# Reviewing a minibinder against a DUF3467 domain-containing protein

The surface under review, on a DUF3467 domain-containing protein, comprises an exposed strand edge, a neighboring loop and a proline-containing stretch near the C-terminus. A 93-residue minibinder covers it. All structures and outcomes here come from computation, not experiment.

Target sequence: MALPPPKPGTPIPLEIPPHVQPAYANLARISHAPAEFVLDFARFLPGDGKAVVTARVVMSPVALKLFLQAAAENLARFETNFGTINLPSGGSSSLADHLFRPFHGPQEPPPDKDKK

Starting binder: SESRIAFAPSYDSENERLDAAISYETEDETIFAFLEAAPVRSLDDFRDVVRRALEAAGVDEDEIEAVVSPPAFEEFFRELKESGRASLVLELR

In silico complex, binder last:
């Protein structure tokens, strides 16, 4: 009658109801309060006026941390199999120099750059 | 007390297409966006793309125009066309 408890490491059954449809997202807004993170996933198209939120997810801080670790591990496997994902990255920062008044950098120590 | 916008366009001059990574950060909010293969054929097209990205990040219209209107922005687009990539980082208060 009662189902046995899941064993450690046993996959949790996952069902995707028919009304859950894939949503394209190329923008995310991540925000937090002490007890929760809110993830808004949106479609941002250059021809349209506004970014359109297509999914909103609320996670506890612990859940978000586990999600990020799992996503990073899966992404690392993807890059092992298919090669490095190249992000658009800047050459020089010359525009920043022209547009900013003197940079008000962090008053704390500079961010640590991971050398690994 | 501070907010930060980073914009990293990559431009394909041969096909006149822009890829761009955009992020906006405050103390408790991060927005990131990635545009793929957006058509950009002119400075005005490039202004429109940047303006819309900053709007999506919640930047005030006056601050947006302070970014896209000055001659330094045209120089940024010229650098982007010559090198194929560039970056812009803004600190907002």
């Amino acid at each position: 009658m009662a189902l046995p408890p899941p064993k450690p490491g046993t996959p949790i059954p996952l069902e995707i109801p028919p009304h859950v449809q894939p949503a394209y997202a190329n923008l995310a807004r991540i925000s937090h309060a002490p007890a929760e993170f809110v993830l808004d996933f949106a479609r941002f198209l250059p021809g349209d006026g506004k970014a359109v939120v297509t999914a909103r997810v609320v996670m506890s801080p612990v859940a978000l941390k586990l999600f990020l670790q799992a996503a990073a591990e899966n992404l690392a496997r993807f890059e092992t199999n298919f090669g490095t994902i190249n992000l658009p990255s800047g050459g020089s920062s010359s525009l920043a120099d022209h547009l900013f008044r003197p940079f008000h950098g962090p008053q704390e120590p500079p961010p640590d750059k991971d050398k690994k | 007390s501070e907010s930060r916008i980073a914009f990293a366009p990559s431009y394909d001059s041969e096909n006149e297409r822009l890829d761009a990574a955009i992020s906006y950060e405050t103390e408790d909010e991060t927005i990131f966006a990635f545009l793929e293969a957006a058509p950009v054929r002119s400075l005005d097209d490039f202004r429109d793309v940047v303006r819309r990205a900053l709007e999506a990040a919640g930047v005030d219209e006056d601050e947006i125009e302070a970014v896209v209107s000055p001659p330094a922005f045209e120089e940024f687009f010229r650098e982007l066309k010559e090198s194929g990539r560039a970056s812009l980082v803004l600190e907002l208060r």

At the start, the binder's third strand pairs with the target's backbone at Asn26, Ala28 and Ile30. Binder Glu29 forms a salt bridge with target Arg29, and the binder's first helix rests on target Phe44. Each trial alters the binder and is compared with the best design so far.

## Trial 1: Position 33

The Ala33 to Leu variant is predicted to gain affinity. On the pairing strand, alanine reaches only target Leu27, while leucine also packs against Asn26 and Phe44 as the pose shifts. The longer nonpolar side chain probably fills space beside these residues. Leu33 is carried forward.

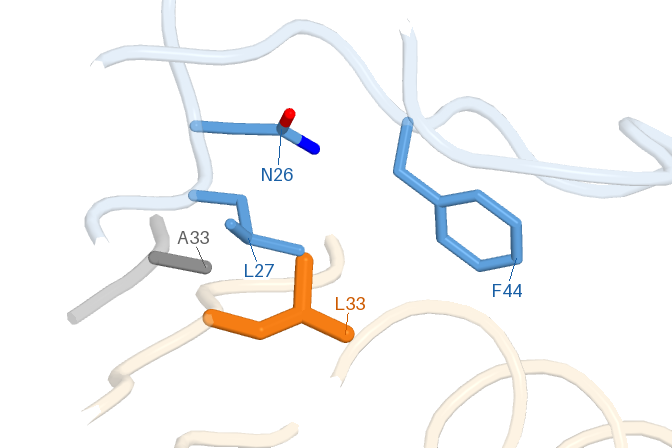
Ala33 to Leu beside target Asn26, Leu27 and Phe44, with the old side chain gray, the new one orange and target residues blue. Each close-up shows one of several predicted models, with close polar atoms joined by dashes; the discussion ignores those that don't recur across predictions.

## Trial 2: Position 33

Leu33 to Phe probably makes a worse binder, by prediction. Leucine's packing on target Asn26, Leu27 and Phe44 gives way to a complex that cannot be modelled reliably. A rigid ring may be too bulky here, and Leu33 stays.

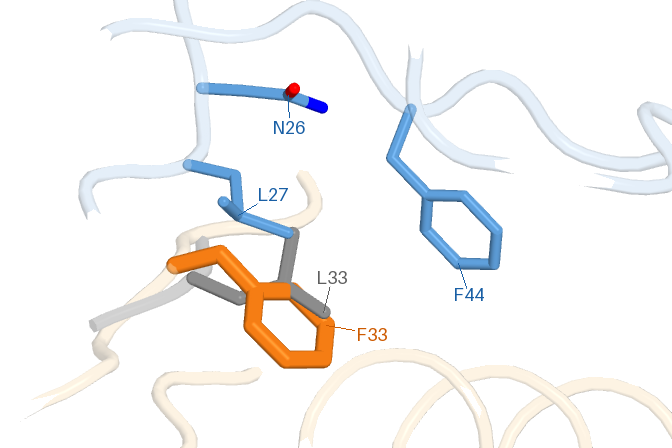
Leu33 to Phe with target Asn26, Leu27 and Phe44.

## Trial 3: Position 85

With Arg85 to Gly, predicted target engagement is comparable to that of the best design so far. Arginine, on the fourth strand, lies against target Gly90, whereas glycine only grazes Gly90 and Gly91 in a shifted pose. That packing seems dispensable, but Arg85 remains.

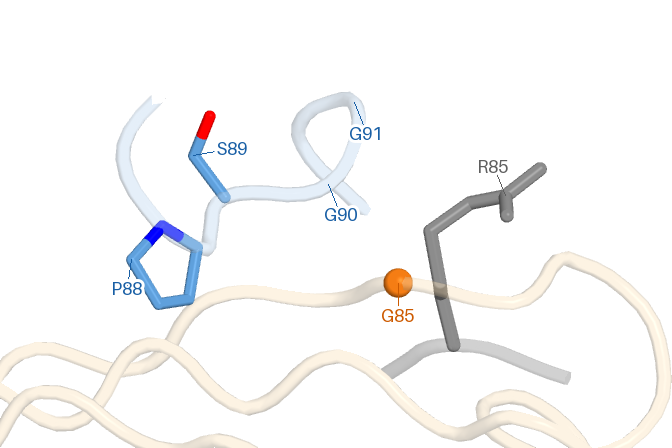
Arg85 to Gly with target Pro88, Ser89, Gly90 and Gly91.

## Trial 4: Positions 23, 39 and 86

Ser23 to Asn, Pro39 to Arg and Ala86 to Met are together neutral for predicted binding. Positions 23 and 39 lose faint contacts with target Leu99 and Pro46, and position 86 moves from brushing Leu95 to brushing Gly90 through Ser93. The pose shifts and the salt bridge to target Arg29 disappears, with no net cost. None is kept.

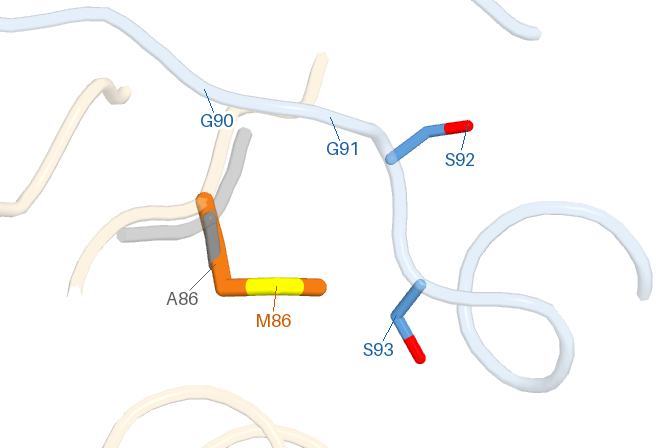
Ala86 to Met near target Gly90 through Ser93, with the old binder laid onto the new pose.

## Trial 5: Positions 27 and 72

When Glu27 to Arg and Ala72 to Arg are introduced, predicted binding holds steady. Loop position 27 skims target His32 with either charge, and position 72, in the third helix, makes no lasting contact. The pose shifts, but the new charges find no close partner, and both are dropped.

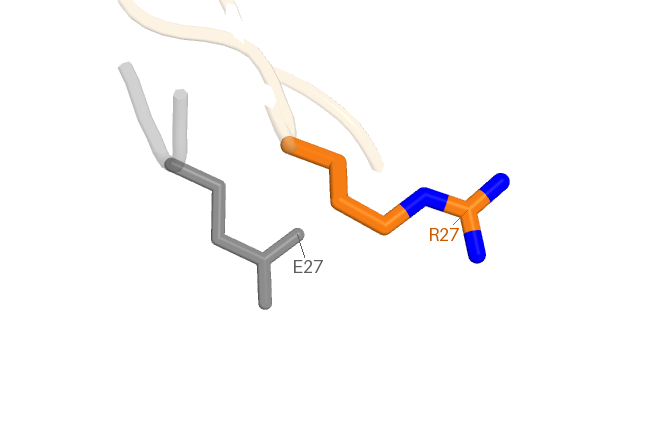
Glu27 to Arg, with no target residue near enough to draw.

## Trial 6: Positions 32, 33 and 85

With Phe32 to Gln, Leu33 to Met and Arg85 to Leu, the best design so far is matched in predicted binding. Gln32 keeps the backbone hydrogen bond to target Ala28 but loses the ring's packing. Met33 retains only target Leu27, and Leu85 merely brushes Pro88 and Gly90. In the shifted pose, binder Ala53 gains packing on target Phe44, which may offset these losses. The set is not adopted.

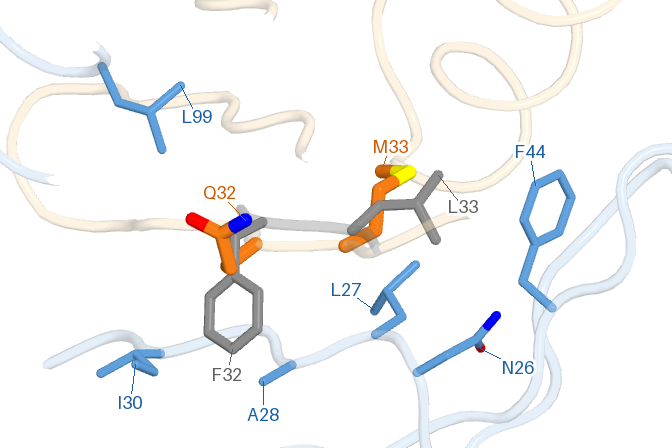
Phe32 to Gln and Leu33 to Met with target Asn26, Leu27, Ala28, Ile30, Phe44 and Leu99.

## Trial 7: Positions 56 and 75

The variant with Ala56 to Asn and Glu75 to Leu loses predicted affinity. Asn56, in the first helix, keeps alanine's contact with target Phe44, adds Lys50 and Ala51, and hydrogen-bonds to the Ala51 backbone. Position 75 stays clear of the target, while the pose shifts and binder Arg85 leaves target Gly90. Burying a polar amide may cost more than it returns, though Leu75 could also be responsible. Both are discarded.

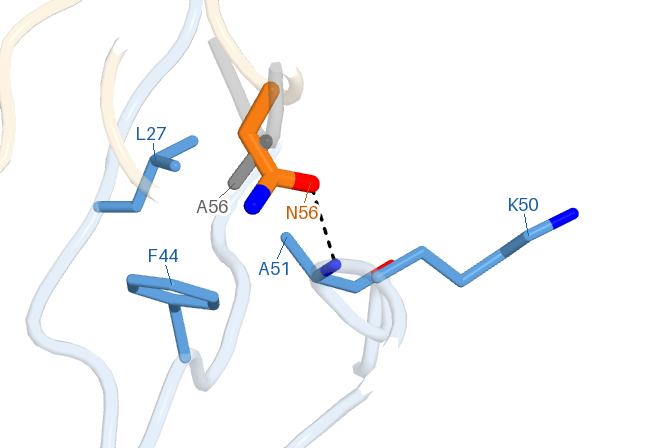
Ala56 to Asn with target Leu27, Phe44, Lys50 and Ala51.

## Trial 8: Position 31

Ile31 to Val is modelled as probably a better binder. Both side chains pack on target Leu27 and Arg29, so the contacts do not explain the gain. Valine keeps the branching that suits a strand and, being smaller, may let the shifted pose settle more closely. Val31 is carried forward.

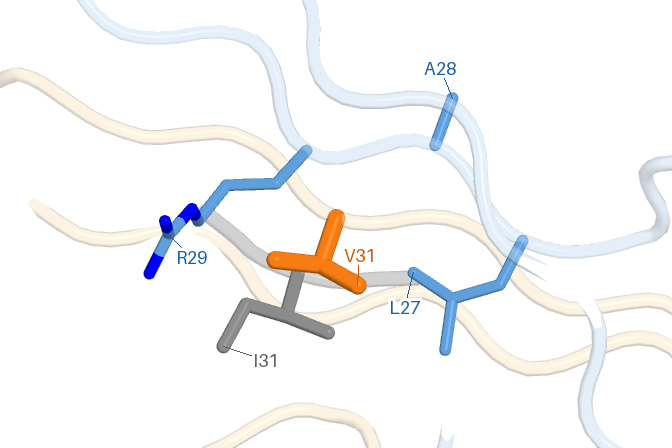
Ile31 to Val with target Leu27, Ala28 and Arg29.

## Trial 9: Positions 34 and 52

Phe34 to Val with Arg52 to Gln improves predicted target engagement. Val34 preserves the backbone hydrogen bonds to target Asn26. In the first helix, arginine only grazes target Phe44 and Asp48, whereas glutamine packs on Phe44 and hydrogen-bonds to the Gly47 backbone.

As the pose shifts, binder Val49 replaces Ala38 on target Pro46, Ala53 meets target Phe44, and Ala6 meets target Leu99. A better-seated helix is a plausible cause, although neither substitution is tested alone. Both are kept.

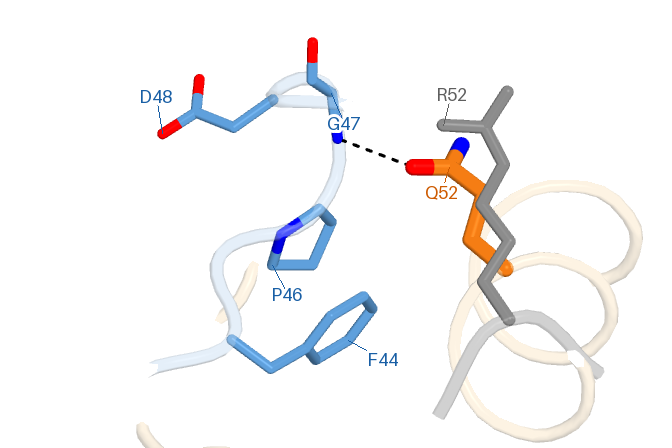
Arg52 to Gln with target Phe44, Pro46, Gly47 and Asp48.

## Trial 10: Positions 8, 9 and 87

Ala8 to Gly, Pro9 to Ala and Ser87 to Thr are jointly favorable for predicted binding. In the first strand, Gly8 trades alanine's packing on target Ser89 and Leu95 for lighter contact, and Ala9 brushes Pro88 as well as Ser89. Thr87, on the fourth strand, newly grazes Ser89 and Leu95.

Elsewhere, binder Glu29 regains its salt bridge to target Arg29, and Gln52 reaches target Pro46. A more flexible first strand may permit this fit, but the credit cannot be divided. All three are carried forward.

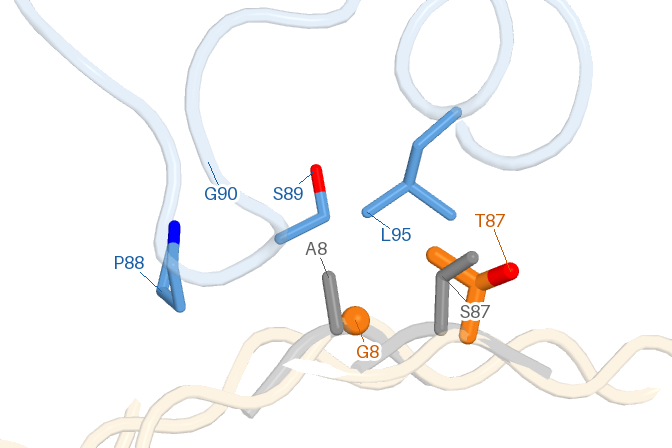
Ala8 to Gly and Ser87 to Thr with target Pro88, Ser89, Gly90 and Leu95.

## Trial 11: Position 9

When Ala9 to Phe is introduced, predicted binding declines. Like alanine, the ring only skims target Pro88 and Ser89. The pose shifts, adding packing at binder Ser10 and Leu33 but pulling Val49 off target Pro46, Ala53 off Phe44 and Arg85 off Gly90. Bulk here appears to unseat the distant helix, so Ala9 stays.

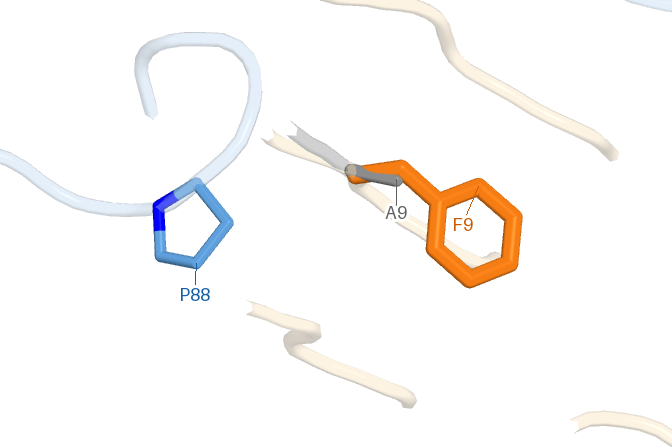
Ala9 to Phe near target Pro88, with the old binder laid onto the new pose.

## Trial 12: Positions 10, 57 and 92

With Ser10 to Thr, Ala57 to Met and Leu92 to Phe, the best design so far is matched in predicted binding. Thr10 firms up serine's light contact with target Pro88, Met57 newly grazes Leu27, and position 92 stays out of reach. Binder Leu33 gains packing, while Asp28 loses its hold on target His32 and Gln52 leaves target Pro46. These changes may cancel, and none is kept.

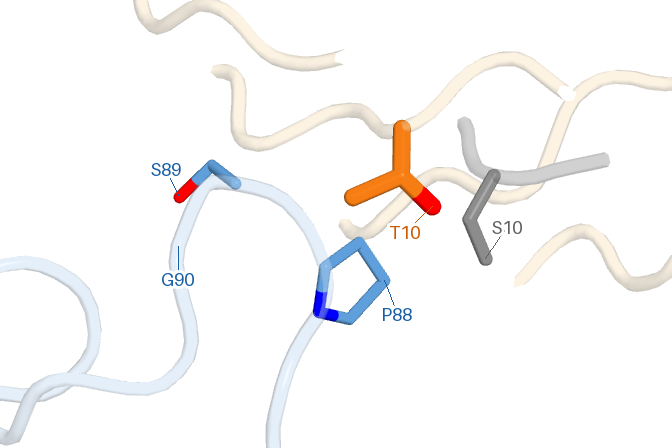
Ser10 to Thr with target Pro88, Ser89 and Gly90.

## Trial 13: Positions 30, 53 and 85

The variant with Thr30 to Gln, Ala53 to Val and Arg85 to Thr loses predicted affinity. Gln30 keeps the backbone bond to target Ile30, Val53 still meets Phe44, and Thr85 retains Ser89 but not Gly90. Binder Leu33 gains packing and Asp28 releases target His32, as in the neutral trial 12, so the contacts leave the cause unclear. Glutamine favors strands less than threonine, and valine favors helices less than alanine, either of which could matter. The set is dropped.

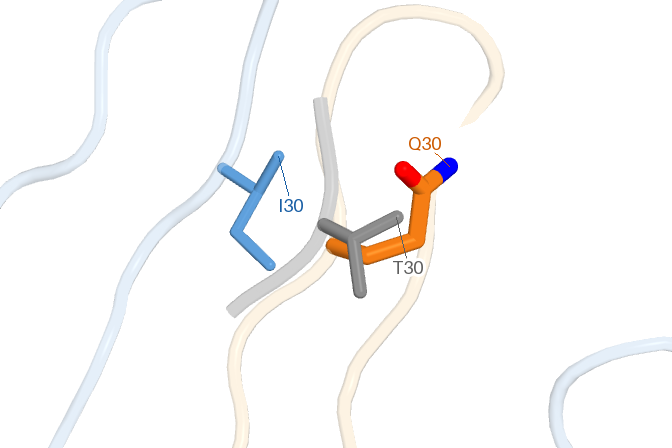
Thr30 to Gln with target Ile30.

## Trial 14: Position 10

Ser10 to Thr alone is probably a neutral change for predicted binding. The added methyl group turns a glancing contact with target Pro88 into packing, but binder Asp19 loses its own packing on that proline. One contact seems to replace the other, and Ser10 remains.

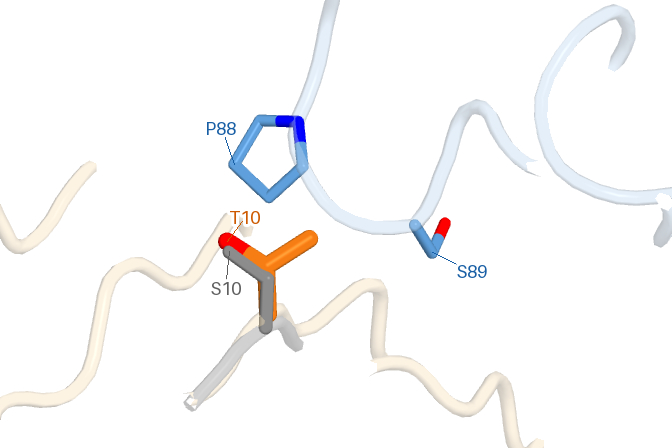
Ser10 to Thr with target Pro88 and Ser89.

## Trial 15: Positions 9 and 70

Ala9 to Phe with Pro70 to Ser greatly reduces predicted target engagement. Phe9 again only skims target Pro88 and Ser89, and loop position 70 has no lasting contact before or after. Despite added packing at binder Ser10 and Leu33, Val49 and Ala53 leave target Pro46 and Phe44, and Asp28 loses its backbone bond to target His32. Removing the proline may loosen the binder and compound the ring's cost. Neither is kept.

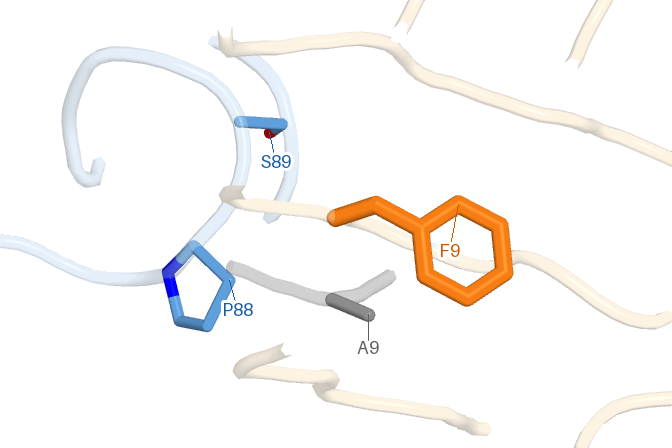
Ala9 to Phe with target Pro88 and Ser89.

## Trial 16: Position 25

Glu25 to Pro is unfavorable for predicted binding. Glutamate, on the second strand, lightly touches target Leu99, Phe100 and Arg101, and proline loses these contacts. Proline also lacks a backbone NH and may distort the strand. Gains at binder Asp28 and Leu33 do not compensate, so Glu25 stays.

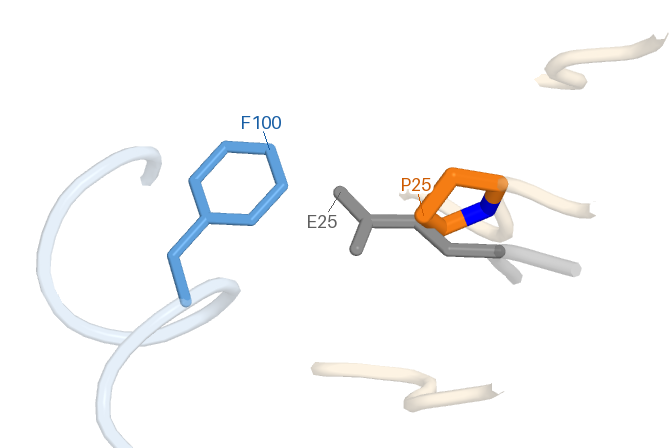
Glu25 to Pro near target Phe100, with the old binder laid onto the new pose.

## Trial 17: Positions 9 and 10

When Ala9 to Phe and Ser10 to Thr are introduced together, predicted binding declines. Their formerly light contacts tighten: both hydrogen-bond to the target's Ser89 backbone, and Thr10 packs on Pro88. Yet the pose shifts, and binder Val49 and Ala53 again leave target Pro46 and Phe44. That loss accompanies every Phe9 variant and seems to outweigh the local gains. Both are discarded.

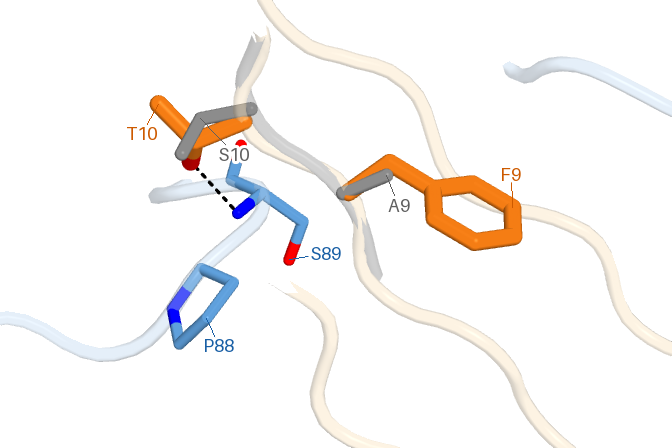
Ala9 to Phe and Ser10 to Thr near target Pro88 and Ser89, with the old binder laid onto the new pose.

## Trial 18: Positions 9 and 85

With Ala9 to Ser and Arg85 to His, the best design so far is matched in predicted binding. Ser9 brushes target Pro88 and Ser89 as alanine does, and His85 reproduces arginine's packing on Ser89 and Gly90. This suggests that small size matters more than polarity at position 9. Neither is adopted.

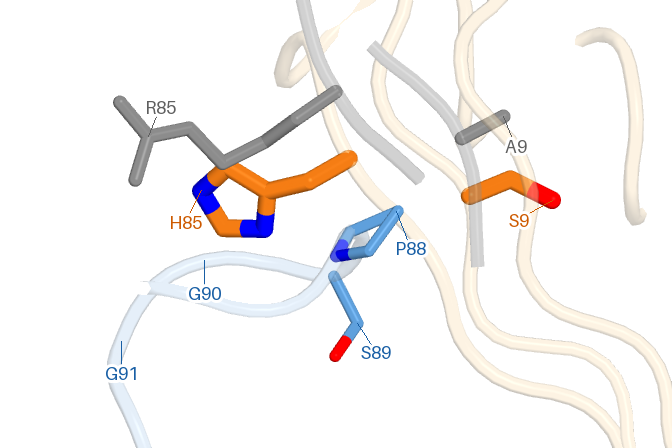
Ala9 to Ser and Arg85 to His with target Pro88, Ser89, Gly90 and Gly91.

## The resulting design

The overall best is the design from trial 10, which carries Gly8, Ala9, Val31, Leu33, Val34, Gln52 and Thr87. Its predicted binding is far better than that of the start, and its interface is modelled with confidence.

Final binder: SESRIAFGASYDSENERLDAAISYETEDETVFLVLEAAPVRSLDDFRDVVRQALEAAGVDEDEIEAVVSPPAFEEFFRELKESGRATLVLELR

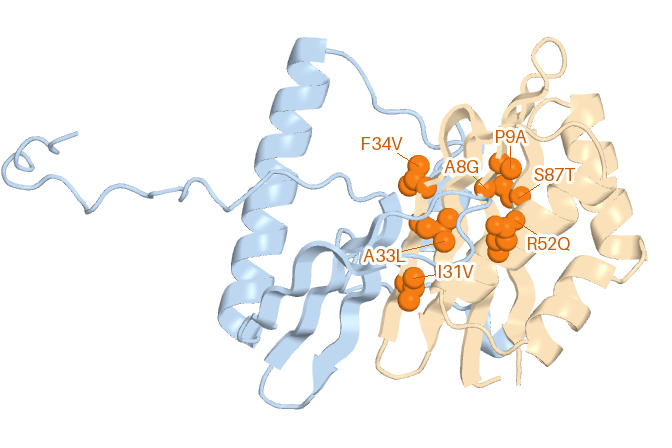
The final complex, with the target pale blue, the binder pale orange and side chains that differ from the start as orange spheres.

## What this target wants

The predictions favor backbone pairing of binder residues 28, 30, 32 and 34 with target His32, Ile30, Ala28 and Asn26, with Glu29 alongside target Arg29. Modest aliphatic side chains suit target Leu27: valine at binder position 31 and leucine at 33. Leu33's further contacts with target Asn26 and Phe44 come and go without tracking the outcome.

Target Phe44 and Pro46 favor a closely seated nonpolar surface from binder Leu35, Val49, Ala53 and Ala56. Gln52, which arrives together with Val34, adds a hydrogen bond to the target's Gly47 backbone. Near target Pro88 and Ser89, small residues at binder positions 8 and 9 fare best, while position 85 tolerates varied side chains. Binder Ala6 and Ser23 cover target Leu99, and Val89 covers target His98.

The predictions disfavor phenylalanine at binder positions 9 and 33, proline at 25, and added local contacts that come at the price of the helix's seat on target Phe44 and Pro46.